Editing a nanobody against a RelE/ParE family toxin

The surface this nanobody covered ran from the helices near the target's N terminus onto its neighbouring beta strands, a patch of hydrophobic side chains mixed with polar and charged ones. The target was a bacterial RelE/ParE family toxin from a type II toxin-antitoxin system. Every structure and binding outcome here was computed, not measured.

Target sequence: MRQFRGIARPAKRKLEAVNAASRLEDLMVPPANRLEKLKGDLKNFYSIRINDQWRVIFRWVDGEPHDVRIVDYH

Starting nanobody: QVQLVESGGGLVQPGGSLRLSCAASRSLDGVIQAGWYRQAPGKERESVASHFIGGITFYADSVKGRFTISRDNAKNTVYLQMNSLKPEDTAVYYCTTLDVERREESWGQGTQVTVSS

The predicted pose of the binder on its target:
């Protein structure tokens, strides 16, 4: 079983969306992204979901994504 | 856990170039993301460059057009080509990878880059 290898295509799609976004609100679509602002140590980050376990997180600074990472979020 | 060993740092004059290497002790086959971070004295660690599966890359604004991240899976190595170096690029540079198969985020010990006359 290679669950993490199976996220390559959806991860690529989500990363492309982050890279292409002109405004943060562009990432509210599709709703499955579940765009949210994170709290605590990551309070300056937003996230969109790759699946139930993995997310792309990033800061939104001067209209652009910064510090883009994939994280295990459950 | 995979070991990451950075090399290629050193002292260089402003305007110079360096190529950092990050050698991994295992195959990078399952590595969905690789990146370079840096930390200058008294400052927080900051993302410099990221390389994701599919070849997608991101760069900090301060290094765009000057730095290029790449990787060579045959050599299990991640690179950072640094051109047109400035004193503000002085920092310890750290390599990092995320291996999704192993749920493993790994960091190297860092290599010093000093840009000074």
């Amino acid at each position: 079983m290679r669950q993490f290898r199976g996220i390559a295509r959806p991860a690529k799609r989500k990363l492309e969306a982050v890279n292409a976004a002109s405004r943060l609100e562009d990432l509210m679509v599709p709703p499955a992204n579940r765009l949210e602002k994170l709290k605590g140590d990551l309070k300056n980050f937003y996230s969109i979901r790759i699946n139930d376990q993995w997310r792309v997180i990033f800061r939104w600074v001067d209209g652009e994504p910064h510090d883009v990472r994939i994280v295990d979020y459950h | 856990q995979v070991q990451l060993v950075e090399s290629g740092g050193g002292l260089v004059q402003p305007g110079g170039s360096l190529r950092l290497s990050c050698a991994a002790s295992r195959s990078l086959d399952g590595v969905i993301q690789a990146g370079w971070y840096r930390q200058a004295p008294g400052k927080e660690r900051e993302s410099v460059a990221s390389h994701f599966i599919g070849g997608i890359t991101f760069y900090a604004d301060s290094v765009k057009g000057r730095f290029t991240i790449s990787r060579d899976n045959a050599k299990n190595t991640v690179y950072l080509q640094m051109n047109s170096l400035k004193p503000e690029d002085t920092a310890v540079y750290y390599c990092t990878t995320l291996d999704v198969e192993r749920r493993e985020e790994s960091w190297g010990q860092g290599t010093q880059v000093t840009v000074s006359s």

Residues are numbered sequentially along each chain, without an antibody numbering scheme. In the starting model, the binder's CDR2 loop lay across target Leu15, Val68 and their neighbours, CDR1 met Ile7 and Ile70, and CDR3 reached towards Phe4 and Trp54. Each round made one edit to the working design, meaning the best binder so far, and was judged against it.

Round 1 made p.Leu98Pro in CDR3, where leucine rested against target Ile70. The thing to know about this edit is that it weakened the predicted interaction. Proline made no lasting contact, and binder Ile32 also lost Ile70. Proline probably lacked the reach to cover this hydrophobic spot, so leucine stayed.

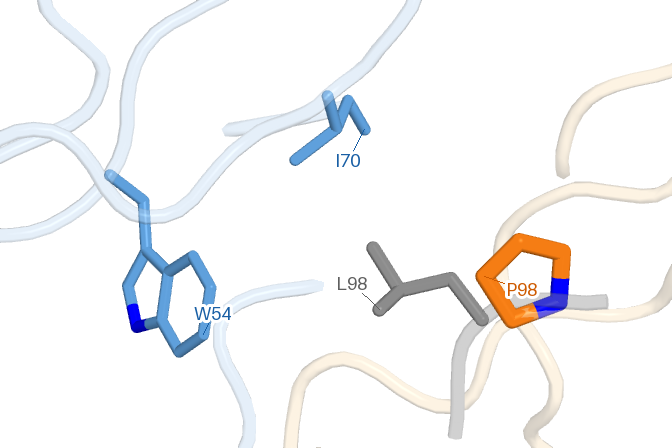
The p.Leu98Pro edit with target Trp54 and Ile70; in the close-ups, the old side chain is gray, the new one orange and target residues blue. The close-ups each come from a single predicted structure, whose polar contacts are dashed; the text counts only contacts that most of the models share.

Round 2 made p.Ile53Val in CDR2, where isoleucine touched target Ala8. Predicted engagement of the target intensified. Valine kept Ala8 and added target Lys12, while binder Asp61 settled against target His66. A smaller side chain that was still branched and hydrophobic may have sat more comfortably against the helix. The edit joined the working design.

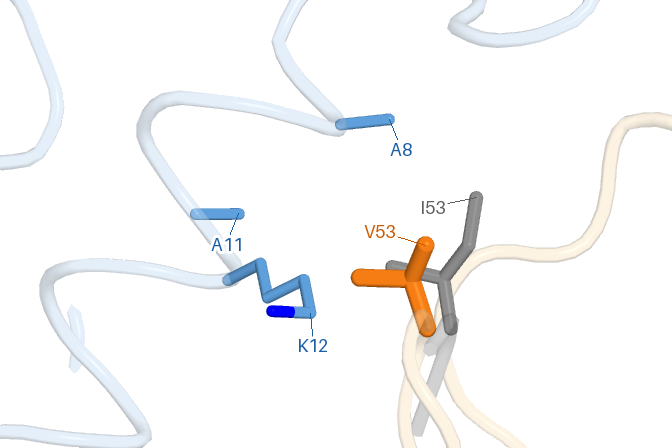
The p.Ile53Val edit with target Ala8, Ala11 and Lys12.

Round 3 tried p.Phe58Leu in CDR2, whose ring at this position lay against target Val18, Asn19, Pro65 and Val68. With leucine introduced, what we saw was looser predicted binding. Only the Val68 contact remained, and binder Val53 lost target Ala8. Leucine was apparently too small to bridge helix and strand as the ring had.

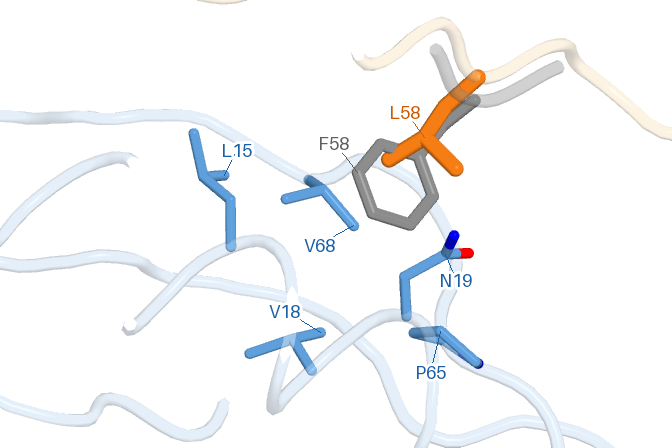
The p.Phe58Leu edit with target Val18, Asn19, Pro65 and Val68.

Round 4 tried p.Arg103Lys in CDR3. The arginine formed a hydrogen bond to target Gln53 and a salt bridge with Asp72. Predicted binding afterwards was on par with that of the working design. Lysine only grazed target Gln53 and Trp54, suggesting that arginine's polar links added little net benefit. Arginine was kept.

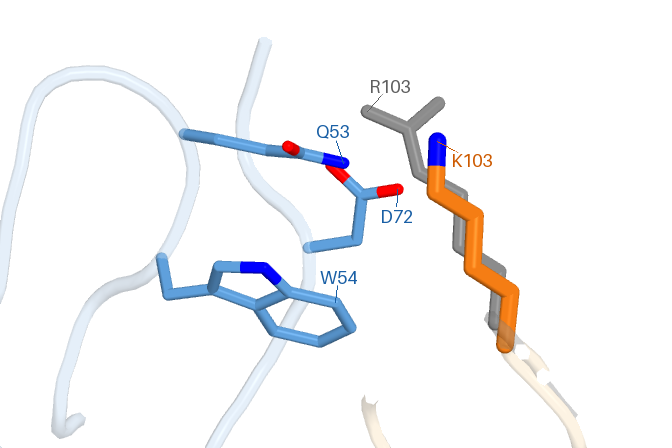
The p.Arg103Lys edit with target Gln53, Trp54 and Asp72.

Round 5 made p.Phe52Leu in CDR2, where phenylalanine nestled against target Leu15, Val68, Arg69 and Ile70. Against the working design, this was predicted to leave a far poorer binder. Leucine held Leu15 and Ile70 but gave up Val68 and Arg69, probably underfilling the site. A new hydrogen bond from binder Tyr37 to target Arg69 did not compensate.

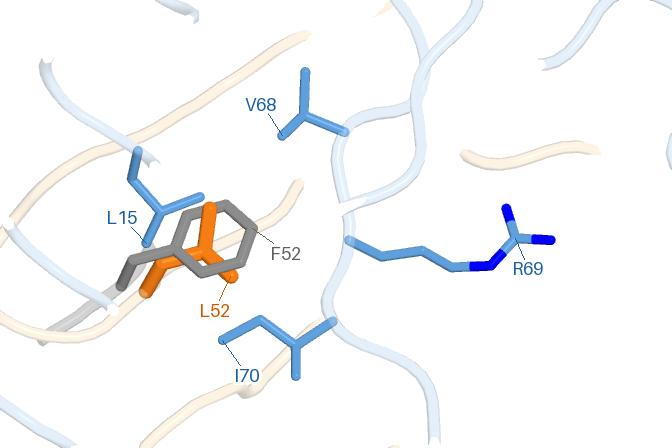
The p.Phe52Leu edit with target Leu15, Val68, Arg69 and Ile70.

Round 6 made p.Ile56Gly in CDR2, where isoleucine lay along the target helix at Lys12, Leu15 and Glu16. The direction for predicted binding was sharply downward. The complex could not be modelled with confidence, so the new contacts were unknown. Glycine presumably removed hydrophobic cover from the helix and may have loosened the loop.

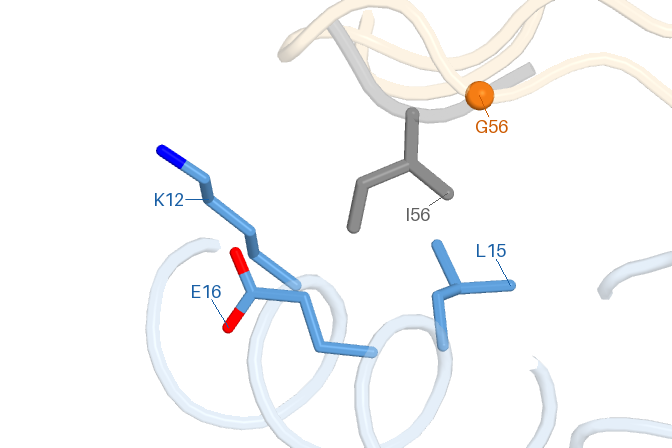
The p.Ile56Gly edit with target Lys12, Leu15 and Glu16.

Round 7 tried p.Phe58Tyr, adding a hydroxyl to the ring that touched target Val18, Asn19, Pro65 and Val68. This edit greatly weakened the modelled interaction. Tyrosine kept Asn19 and Val68 and donated or accepted a hydrogen bond at the Asn19 backbone, but lost Val18 and Pro65. Making room for the hydroxyl may have pushed the ring out of its seat.

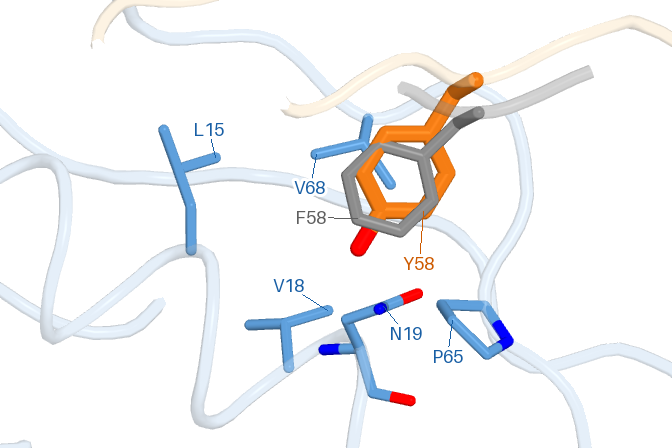
The p.Phe58Tyr edit with target Val18, Asn19, Pro65 and Val68.

Round 8 made p.Phe52Arg, replacing the ring that met target Leu15, Val68, Arg69 and Ile70. Predicted engagement waned steeply, and no reliable binding arrangement emerged. A positive charge was probably a poor match for a largely hydrophobic site beside the target's own Arg69.

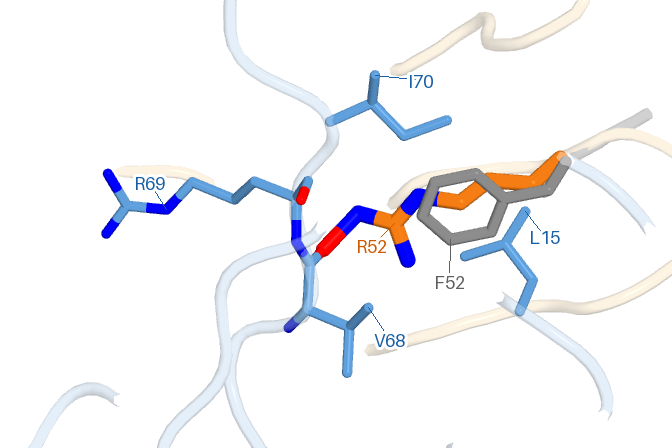
The p.Phe52Arg edit with target Leu15, Val68, Arg69 and Ile70.

Round 9 tried p.Glu101Asp in CDR3. In the working design, this glutamate formed a hydrogen bond to the backbone of target Gly6. With the shorter acid in place, predicted binding held steady. Aspartate leaned on target Arg5 instead, apparently trading one peripheral contact for another. Glutamate stayed.

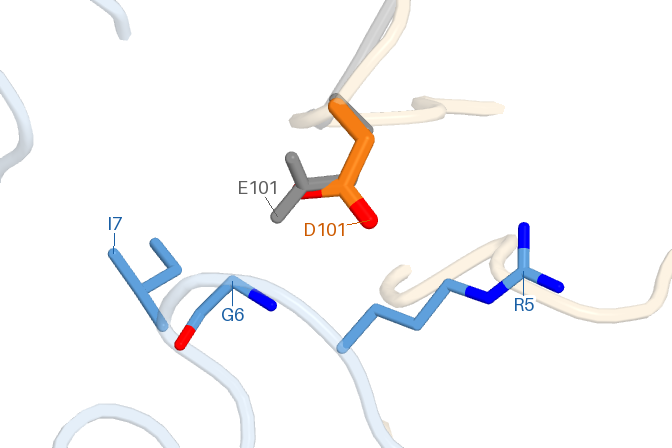
The p.Glu101Asp edit with target Arg5, Gly6 and Ile7.

Round 10 made p.Phe58His, again at the ring beside target Val18, Asn19, Pro65 and Val68. Computed binding was worse than that of the working design. Histidine kept Val68 and formed a hydrogen bond to Asn19, but lost Val18 and Pro65, and binder Asp61 lost its hydrogen bond to target His66. The smaller, polar ring likely offered too little hydrophobic surface.

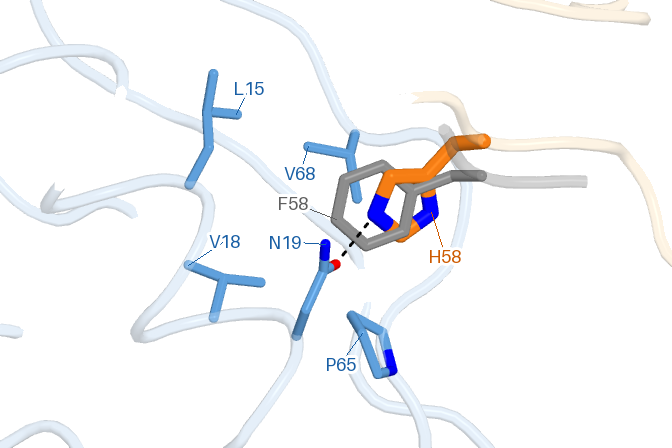
The p.Phe58His edit with target Val18, Asn19, Pro65 and Val68.

Round 11 tried p.Ile32Val in CDR1, where isoleucine touched target Ile7 and Ile70. The edit was predicted to leave the binder about as good as before. Valine kept Ile70 and exchanged Ile7 for Ala8, while binder Val53 shifted from target Ala8 to Ala11. The neighbours seemed able to rearrange around the missing methyl group. Isoleucine was retained.

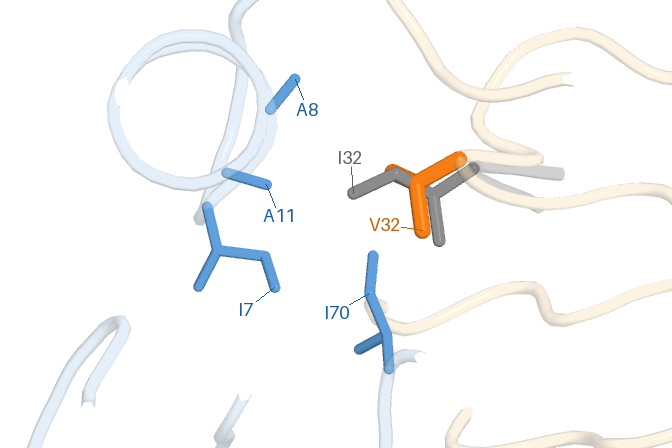
The p.Ile32Val edit with target Ile7, Ala8, Ala11 and Ile70.

Round 12 made p.Leu98Gly, at a leucine that by now touched both target Trp54 and Ile70. In short, predicted binding went a long way down. Like proline, glycine had no persistent contact with the target. Its larger penalty may have come from added loop flexibility on top of the lost packing.

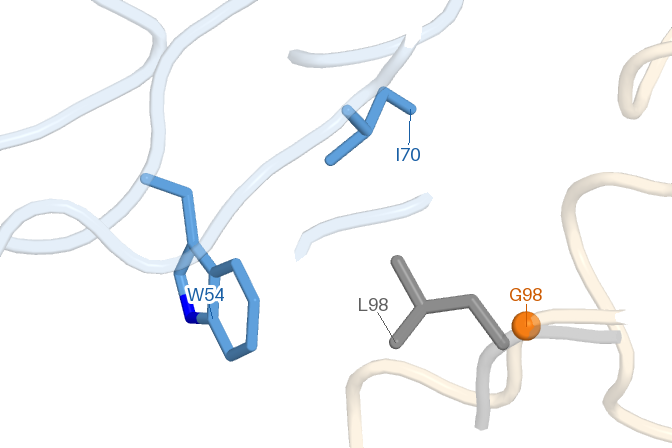
The p.Leu98Gly edit with target Trp54 and Ile70.

Round 13 tried p.Phe58Gly, at the phenylalanine contacting target Val18, Asn19, Pro65 and Val68. What mattered here was that the predicted interaction became much weaker. The binder could not be placed with confidence. Without the ring, it probably had nothing to fill this space between helix and strand.

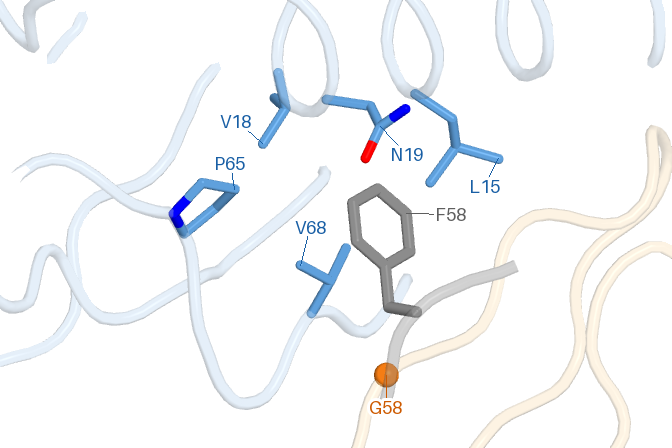
The p.Phe58Gly edit with target Val18, Asn19, Pro65 and Val68.

Round 14 made p.Gly30Ser in CDR1, where glycine had no consistent contact with the target. Modelled engagement grew stronger. Serine met target Met1 and Phe4, binder Val53 also reached Phe4, and binder Glu101 gained Met1 and a hydrogen bond to the Arg2 backbone. In exchange, Val53 let go of target Lys12, and binder Phe58 of target Pro65. A better hold on the target's N terminus plausibly outweighed those losses. The working design now carried Ser30 along with Val53.

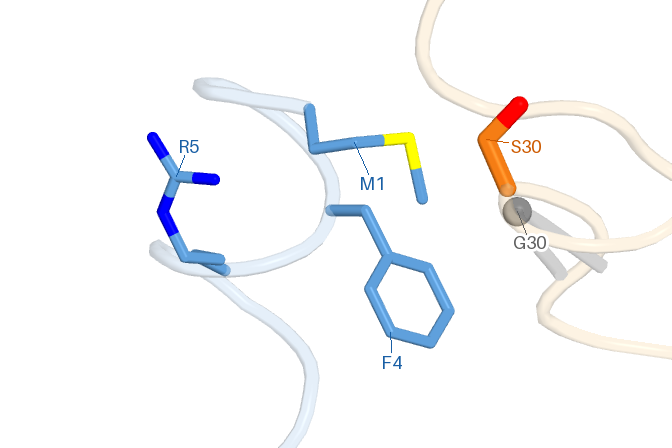
The p.Gly30Ser edit with target Met1, Phe4 and Arg5.

Round 15 tried p.Asp29Gln next door, where aspartate touched target Met1. On introducing glutamine, we saw steady predicted binding. It touched Met1 as well, which suggested that the contact did not depend on a negative charge. The edit was not carried forward.

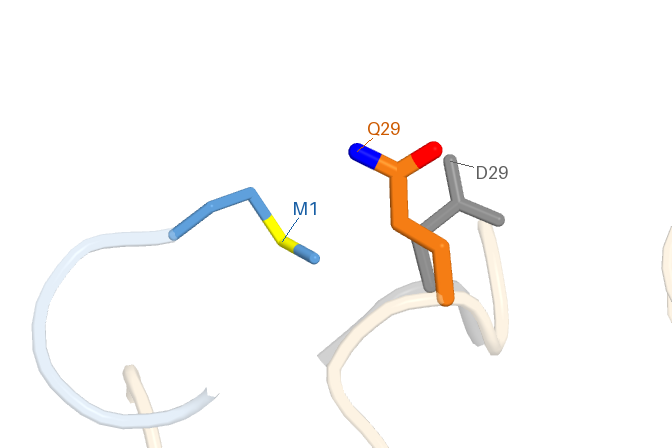
The p.Asp29Gln edit with target Met1.

Round 16 made p.Val53Leu, at the valine now resting on target Phe4 and Ala8. Predicted binding was far worse than that of the working design. Leucine merely brushed Ala8, and binder Glu101 lost target Met1 and its hydrogen bonds to the Arg2 and Gln3 backbone. Unlike valine and isoleucine, leucine branches farther from the backbone, a shape that may have fitted badly against the helix.

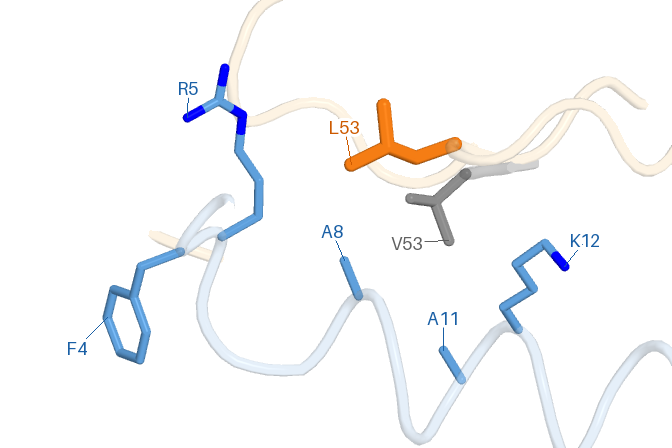
The p.Val53Leu edit with target Phe4, Arg5, Ala8, Ala11 and Lys12.

Round 17 tried p.Val53Ser, at the same contact with target Phe4 and Ala8. Against the working design, the prediction was a much poorer binder. Serine found no stable partner, and the losses spread: binder Phe52, Ile56 and Val100 parted from target Arg69, Lys12 and Phe4, respectively. Small size was apparently not enough without a hydrophobic surface.

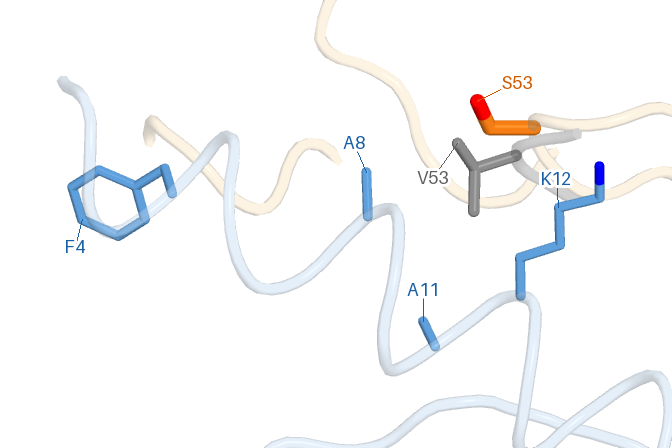
The p.Val53Ser edit with target Phe4, Ala8, Ala11 and Lys12.

Round 18 repeated p.Arg103Lys in the updated working design, where arginine formed a salt bridge with target Asp72. Predicted binding moved in neither direction to any real degree. Lysine again only skimmed target Gln53 and Trp54, further evidence that the salt bridge was dispensable. Arginine stayed.

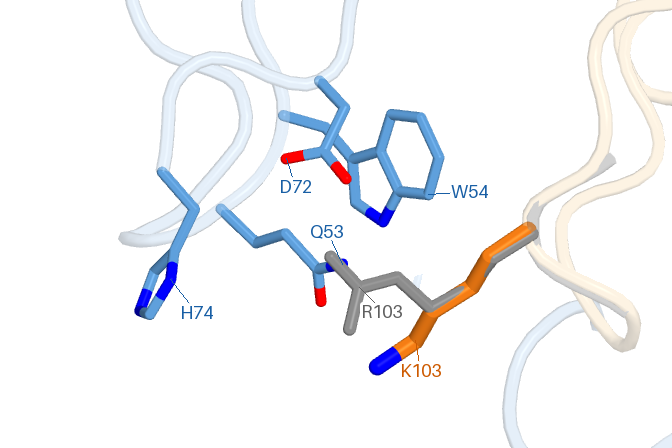
The p.Arg103Lys edit with target Gln53, Trp54, Asp72 and His74.

Round 19 made p.Glu101Met. The glutamate touched target Met1 and Gln3 and formed hydrogen bonds to the backbone of Arg2, Gln3 and Phe4. The thing to know is that this edit left the predicted interaction essentially alone. Methionine lay against Gln3 and Phe4, so nonpolar packing may have made up for the hydrogen bonds. It was not adopted.

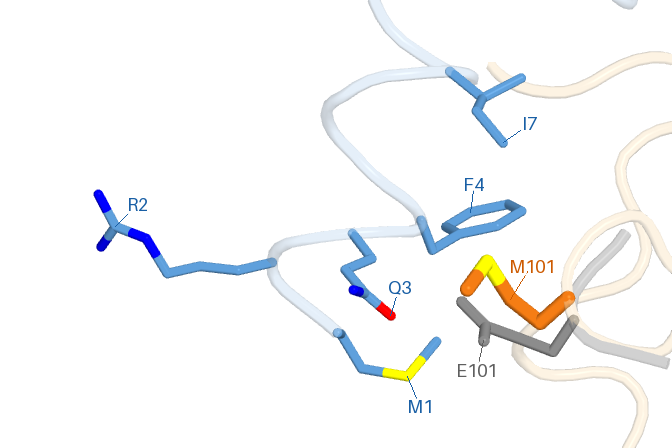
The p.Glu101Met edit with target Met1, Arg2, Gln3, Phe4 and Ile7.

The best design overall carried p.Ile53Val and p.Gly30Ser. It was predicted to bind far better than the starting nanobody, and its interface was modelled with confidence.

Final nanobody: QVQLVESGGGLVQPGGSLRLSCAASRSLDSVIQAGWYRQAPGKERESVASHFVGGITFYADSVKGRFTISRDNAKNTVYLQMNSLKPEDTAVYYCTTLDVERREESWGQGTQVTVSS

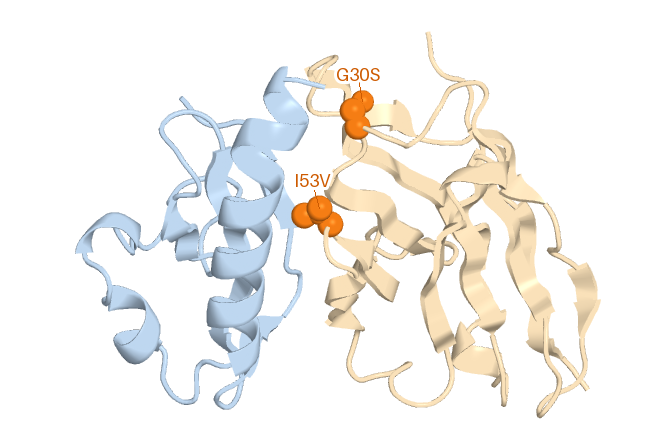
The final complex, with the target pale blue, the binder pale orange and the side chains from p.Gly30Ser and p.Ile53Val as orange spheres.

For this target, the predictions favored a closely fitted hydrophobic centre, supplied mostly by CDR2. They preferred phenylalanine at binder position 52, over target Leu15 and the stretch from Val68 to Ile70, and again at position 58, against target Asn19 and Val68. Binder Ile56 on the helix and Leu98 on target Trp54 and Ile70 also appeared to carry the interface, although only drastic replacements were tried there. Binder position 53 did best with compact, beta-branched valine, and position 30 did better with serine, which reached the target's N terminus, than with glycine.

Binder positions 29, 32, 101 and 103 tolerated the replacements tried but gained nothing in predicted binding. What the predictions argued against was disturbing the centre: shrinking either phenylalanine, placing glycine at 56, 58 or 98, proline at 98 or leucine at 53, or bringing polar or charged groups to 52, 53 or 58. At position 58, even a new hydrogen bond was worth less in the models than a plain, well-fitted aromatic ring.